Researcher: The target is a bacterial cyclase, with this sequence: MVRESPFGDSRGSKTKKEINVITLIARHQVADWDKWFAVYEEQRGQLAGMGVTGEAALRSTTDGNDVVVRHEFDSLEAAEEFIKQTENPEMAEALRAGGVDPDTLTMELFHCH

The starting minibinder is: MSEEERKRRRRERLRRALRRLRRMERRIDEMERRGDGDKDVIEAQRYLVKFLLFLVYRMLEKA

A model of the two together, with the target as the first chain:
Amino acid sequence: MVRESPFGDSRGSKTKKEINVITLIARHQVADWDKWFAVYEEQRGQLAGMGVTGEAALRSTTDGNDVVVRHEFDSLEAAEEFIKQTENPEMAEALRAGGVDPDTLTMELFHCH
Amino acid sequence: MSEEERKRRRRERLRRALRRLRRMERRIDEMERRGDGDKDVIEAQRYLVKFLLFLVYRMLEKA
Repeated sequence: MVRESPFGDSRGSKTKKEINVITLIARHQVADWDKWFAVYEEQRGQLAGMGVTGEAALRSTTDGNDVVVRHEFDSLEAAEEFIKQTENPEMAEALRAGGVDPDTLTMELFHCH
Repeated sequence: MSEEERKRRRRERLRRALRRLRRMERRIDEMERRGDGDKDVIEAQRYLVKFLLFLVYRMLEKA
């Protein structure tokens, strides 16, 4: 039945060096998956306006409170600015309110090849 | 596309995001006033919208 991914994204998307996709992998614990995902689901549409070209929320199969969020950016500078702003103390309060344990948050950047 | 044109398009996207986030703030206020929805989720949405607004303002300052 399920043979092909319904989420093919780009069709010959290789443009000439004008787009340099960066993948952000953010991992953290949440207090309550259902509440966290309700917040994420409401806000995920705003990310496109901020330069995020792709995203996913992933839930561990062995720990339902262990979450990975993937964001794609169109430049390293955009991704680095995003990470820098997440270190703001006000952001720590926002993360807790959304059910994220900020002491468990890790973020890494990768070039997408 | 020129570097200048690229910067103008980025600013326009950010301004559109700002307007959408401001509308979301107003909707969150209305939901809270009406007692509509889960209070914890509404509060989390408010903090996240505040964070996204802060981020958009910082990106606009750098542009």

Modeller: All structures and outcomes here come from computational predictions of the interface, not from measurements.

Researcher: The starting binder has no reliable pose, so its Y47 has no contacts to go on. Is Y47G likely to make it stickier toward the target?

Modeller: No, likely unchanged. The binder still finds no settled placement without the ring, and the start remains the working design.

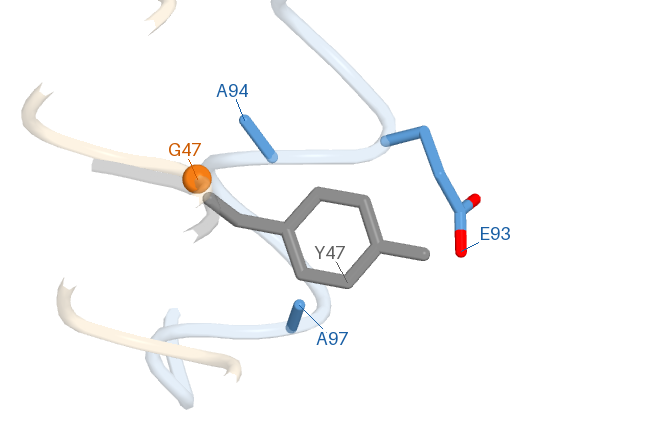
Y47G near target E93, A94 and A97, with the old side chain gray, the new one orange and target residues blue. In every panel, a dashed line is a polar contact in that particular model; only those that persist from model to model count as bonds in the text.

Researcher: L48T+M59L changes two residues in the binder's second helix, neither with a defined contact. Does this variant retain less predicted affinity?

Modeller: No, it holds more and becomes the working design. A pose emerges, with T48 against target Q43 and L59 against target A78 and E81. Threonine may suit the polar glutamine, and leucine may pack with less flexibility to lose than methionine, but neither mutation can be credited alone.

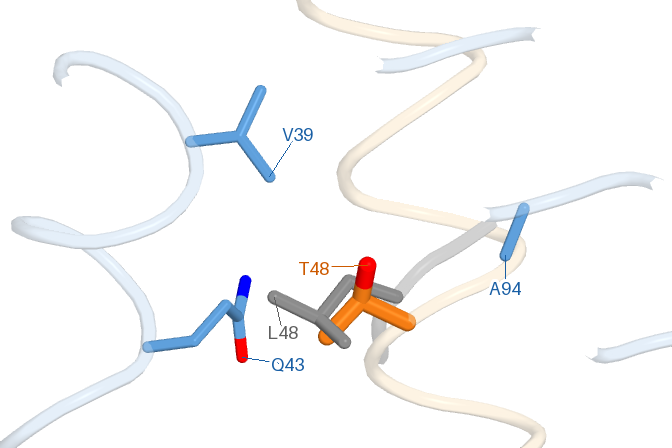
L48T with target V39, Q43 and A94.

Researcher: Binder R20 grazes target Q46 and G49. Binder Y47 now hydrogen-bonds to target E93 and rests on E93, A94 and A97. Is R20Y+Y47G predicted to be a stronger binder?

Modeller: Yes, stronger, and both mutations are kept. Y20 lies against target Q46, while G47 only brushes target A94, A97 and G98. Binder D40, A44 and Q45 gain contacts with target K35, G98 and E42 respectively, though binder A17, L21 and M24 lose some packing. Removing the ring at 47 may let the second helix settle closer, or the new ring at 20 may be responsible.

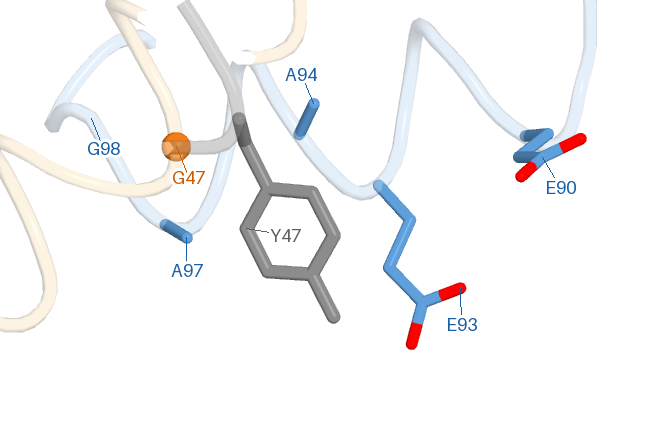
Y47G with target E90, E93, A94, A97 and G98.

Researcher: Binder F54 sits on target Q85 and M91. Binder R58 touches target Q85 and forms a salt bridge with E81, close to the like-charged K84. Would F54Y+R58Y be expected to mature affinity?

Modeller: No, it erodes predicted affinity severely, leaving no dependable pose. Losing the charge pair or crowding two tyrosines onto this face could explain it.

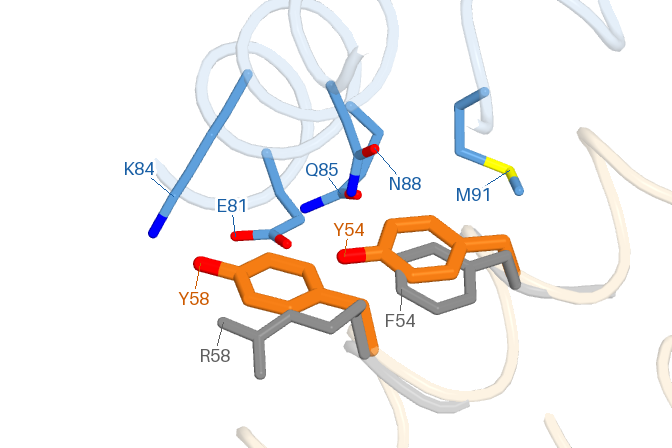
R58Y and F54Y, laid onto the earlier design's pose, with target E81, K84, Q85, N88 and M91.

Researcher: Binder K50 leans on target A94, and binder V56 on target M50. Is K50R+V56I likely to make the binder stickier?

Modeller: No, likely far less sticky, with no clear placement. Both mutations are conservative but add bulk, so a tight fit may be the problem. The contacts don't settle it.

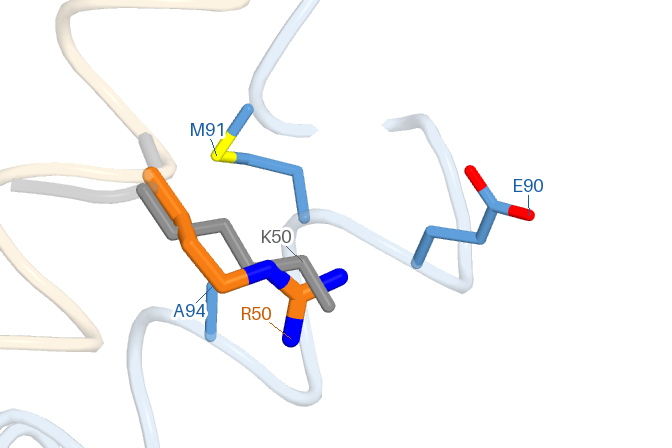
K50R with target E90, M91 and A94.

Researcher: Binder L14 and L59 both touch target M50, and L59 also meets A78 and E81. Does L14R+L59F retain less predicted affinity?

Modeller: Yes, much less, and the pose becomes uncertain. Arginine brings charge to a nonpolar contact, while phenylalanine may be too large for the leucine's space. Either could be the cause.

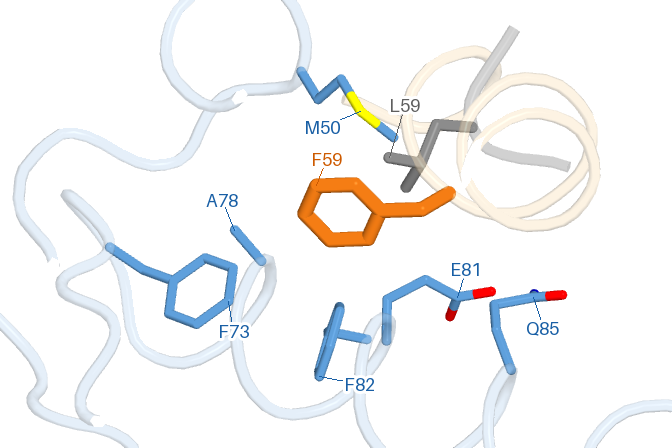
L59F with target M50, F73, A78, E81, F82 and Q85.

Researcher: Binder F54 still covers target Q85 and M91, and binder R58 pairs with target E81. Is F54V+R58H a stronger binder in the predictions?

Modeller: No, far weaker, with no trustworthy pose. Valine has less reach and favors helices less, and histidine is short and mostly neutral. Both variants that replace R58 fare badly, which suggests it matters, but both also change 54.

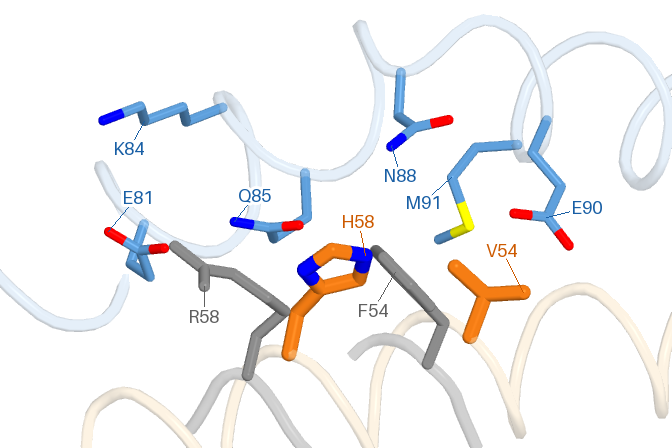
R58H and F54V with target E81, K84, Q85, N88, E90 and M91.

Researcher: D38, in the binder's loop, forms a salt bridge with target K35, and binder E43 skims target A97. Would D38E+E43L count as affinity-maturing in the model?

Modeller: No, predicted affinity drops steeply and the binder has no firm position. Glutamate keeps the charge but may suit the turn less well, and leucine removes an acid at the start of the helix. The contacts offer no clear explanation.

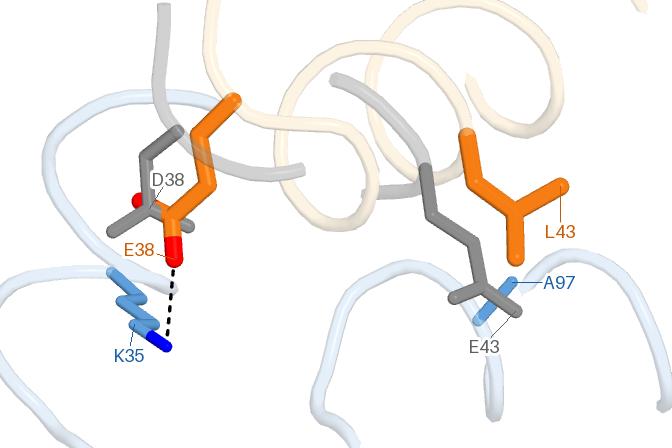
D38E and E43L with target K35 and A97.

Researcher: Is D38R alone, reversing the charge that faces target K35, likely to make the binder stickier?

Modeller: No, likely less sticky. The binder adopts a different pose, with R38 pairing with target E77. Repulsion from K35 may disfavor the earlier arrangement, and the new salt bridge apparently doesn't compensate.

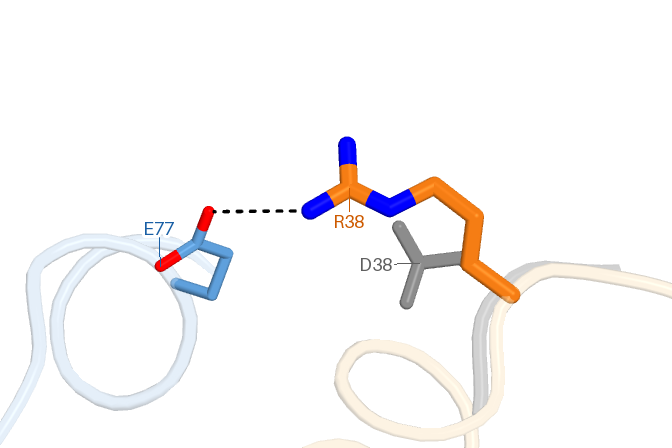
D38R with target E77, the old binder laid onto the new pose.

Researcher: Binder A44, early in the second helix, touches target G98. Does A44I retain less predicted affinity?

Modeller: No, it holds far more, and becomes the working design. I44 keeps that contact and reaches target K35, W36 and V39. The larger hydrophobic side chain probably fills space that alanine leaves empty. Elsewhere, binder R10 gains a salt bridge with target D74, while binder Q45 loses its hydrogen bond to target E42.

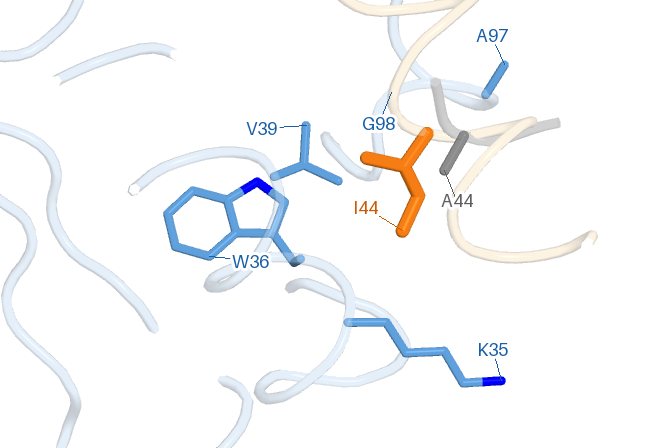
A44I with target K35, W36, V39, A97 and G98.

Researcher: Binder L52 makes only glancing contact with target Q43, L47 and V52. Is L52Y predicted to bind more strongly?

Modeller: Yes, more strongly, so it is carried forward. Y52 settles against target Q43, L47 and M50, and its broad ring with a polar tip plausibly suits that mixed surface. Binder Y20 gains a hydrogen bond to the backbone of target E42, and binder L21 meets target Q46, although binder R10 loses its salt bridge.

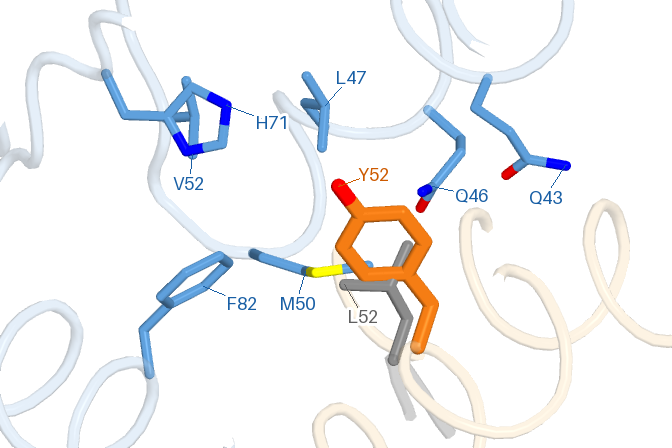
L52Y with target Q43, Q46, L47, M50, V52, H71 and F82.

Researcher: Binder A17 lightly touches target Q46 and G49, and binder F54 rests on target Q85 and M91. Would A17Q+F54Y be expected to mature affinity?

Modeller: No, it erodes predicted affinity. Q17 hydrogen-bonds to the backbone of target Q46 and packs against Q46, G49 and M50, while Y54 keeps only target M91. Binder Y20 loses its hydrogen bond, and binder L21 and M24 lose packing. Glutamine may prop the first helix away, though tyrosine could also contribute.

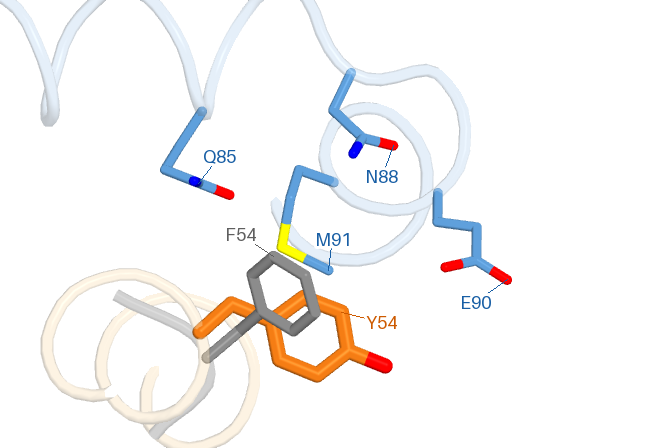
F54Y with target Q85, N88, E90 and M91.

Researcher: In the binder's first helix, L14 now just brushes target G49 and M50, and L21 lies on target Q46. Is L14M+L21V likely to make it stickier?

Modeller: No, likely much less sticky. M14 only grazes target G49, and V21 trades target Q46 for a faint touch on M50. Binder Y20 loses its hydrogen bond, and binder T48 leaves target V39. Valine may be too short here, but its effect isn't isolated.

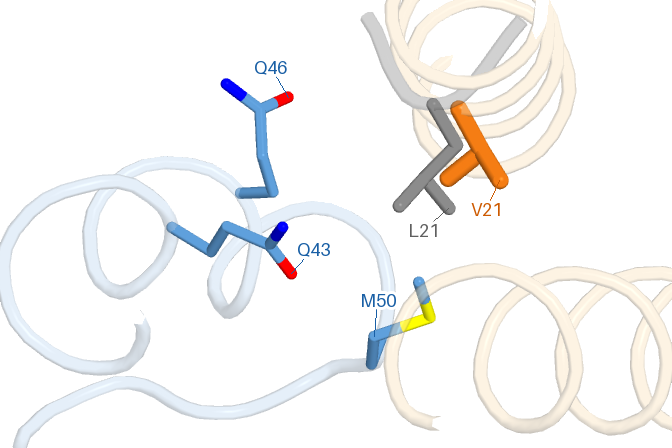
L21V with target Q43, Q46 and M50.

Researcher: Binder D40, at the start of the second helix, packs against target K35 and forms a salt bridge with it. Does D40P retain less predicted affinity?

Modeller: Yes, far less. P40 makes no lasting contact, the pose shifts, and binder Y20, L21 and M24 lose interactions. The acid probably anchors this end, though proline's rigid backbone may also disturb it.

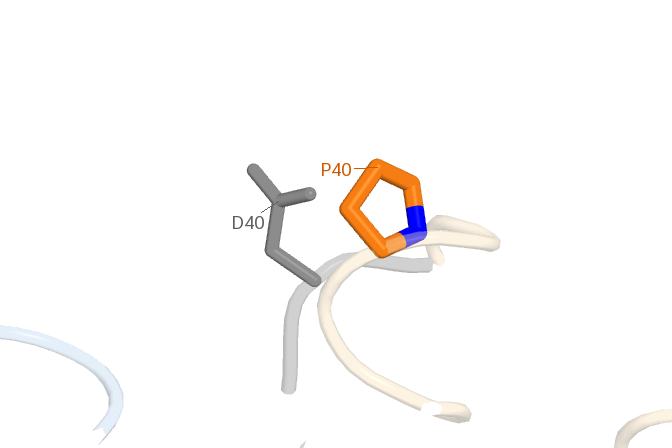
D40P, with the old binder laid onto the new pose and no target residue near enough to draw.

Researcher: Binder Y20 lies on target Q46 and hydrogen-bonds to the E42 backbone, while binder K62 forms a salt bridge with target E81. Is Y20R+K62E a stronger binder in the model?

Modeller: No, much weaker. R20 still touches target Q46 but lacks the hydrogen bond, and E62 sets a negative charge beside target E81. The pose shifts, and binder F51 leaves target F82. Repulsion and the missing ring are both plausible causes.

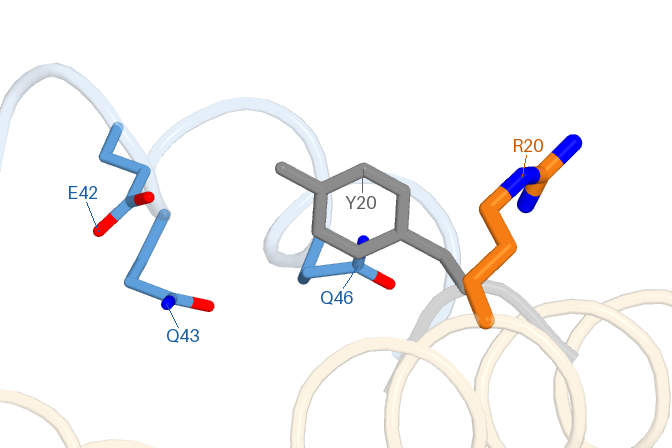
Y20R with target E42, Q43 and Q46.

Researcher: Binder L14 skims target G49 and M50, binder V56 touches M50, and binder L59 spans M50, A78 and E81. Would L14Y+V56M+L59V be predicted to mature affinity?

Modeller: No, it is expected to erode it. Y14 only brushes target D74, S75 and A78, M56 has no persistent partner, and V59 keeps just target A78 and E81. All three leave target M50, and that lost hydrophobic cover is a likely cost.

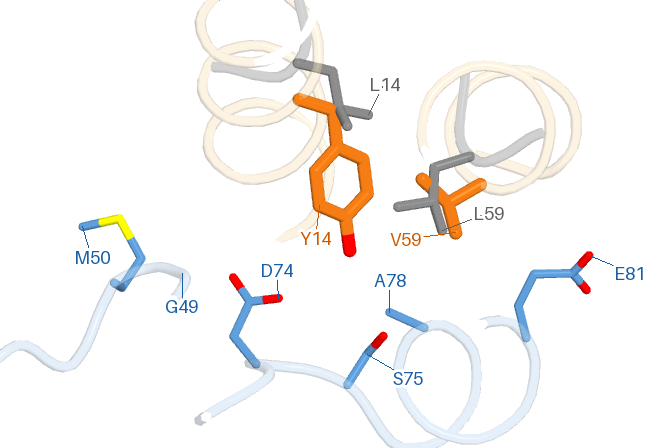
L14Y and L59V with target G49, M50, D74, S75, A78 and E81.

Researcher: Binder R13 rests on target G49 and forms a salt bridge with D74. Is R13M likely to make the binder stickier?

Modeller: No, likely less sticky. M13 packs against target A48 and G49 but cannot pair with the acid. Binder Y20 also loses its hydrogen bond and binder M24 its contact with target E42, so the cost may lie in how the first helix sits as well as in the charge.

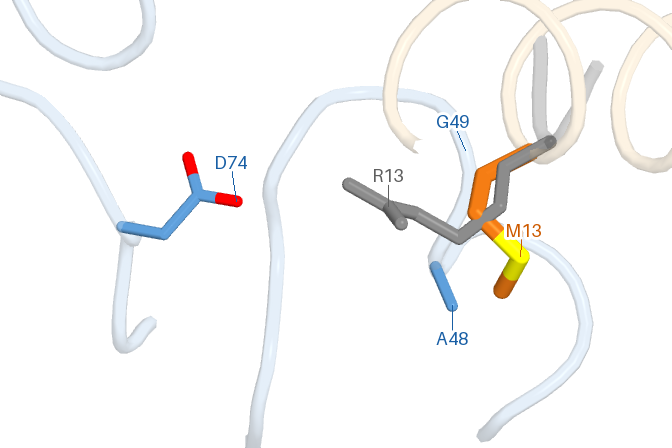
R13M with target A48, G49 and D74.

Researcher: Binder R13 has those same partners, binder R46 has no regular contact, and binder F54 sits on target Q85 and M91. Does R13N+R46K+F54L retain less predicted affinity?

Modeller: No, it holds more, and all three are kept. N13 stays on target G49, K46 remains unengaged, and L54 meets target E90 and M91. Binder L14 gains packing on target M50, and binder Y20 on target Q43 and G45. The salt bridges from binder positions 13 and 38 are gone, so neither looks essential. Smaller side chains may let the helices seat better, but no single mutation earns the credit.

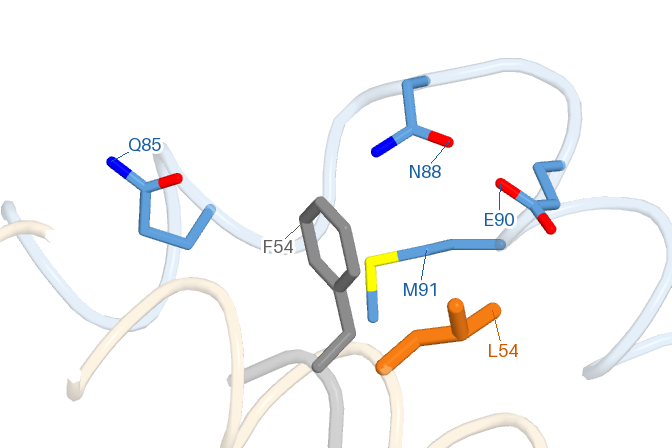
F54L with target Q85, N88, E90 and M91.

Researcher: Which design comes out best overall?

Modeller: That last variant, with a confidently modelled interface and far better predicted binding than the start. It carries R13N+R20Y+A44I+R46K+Y47G+L48T+L52Y+F54L+M59L, and its sequence is: MSEEERKRRRRENLRRALRYLRRMERRIDEMERRGDGDKDVIEIQKGTVKFYLLLVYRLLEKA

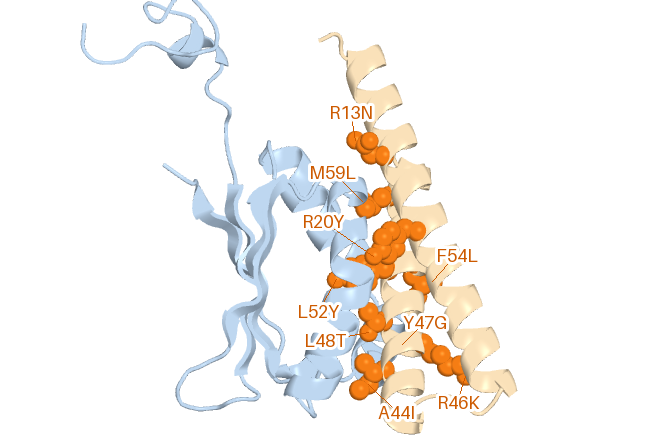
The final complex, with the target pale blue, the binder pale orange and side chains that differ from the start as orange spheres.

Researcher: What does this target want from a binder?

Modeller: The predictions favor two helices with closely fitted, largely hydrophobic contacts. The clearest individual gains are isoleucine at binder 44, against target K35, V39 and G98, and tyrosine at binder 52, against target Q43, L47 and M50. Binder D40 supplies a favored acid for target K35.

Evidence elsewhere comes from combined mutations or contacts alone. It favors aliphatic side chains at binder 14, 55, 56 and 59 around target M50, and binder F51 and L54 on target M91. Binder Y20 and L21 cover target Q46, with the tyrosine hydrogen-bonding to the target's E42 backbone. Small residues at binder 47 and 48 are accommodated, and long basic ones at binder 58 and 62 suit the region around target E81 and Q85.

The predictions argue against proline at binder 40, arginine at 38 and methionine at 13, and less directly against an acid at 62 or uncovering target M50. Extra bulk appears to help where there is space to fill, but new contacts that unseat the first helix tend to come with weaker predicted binding.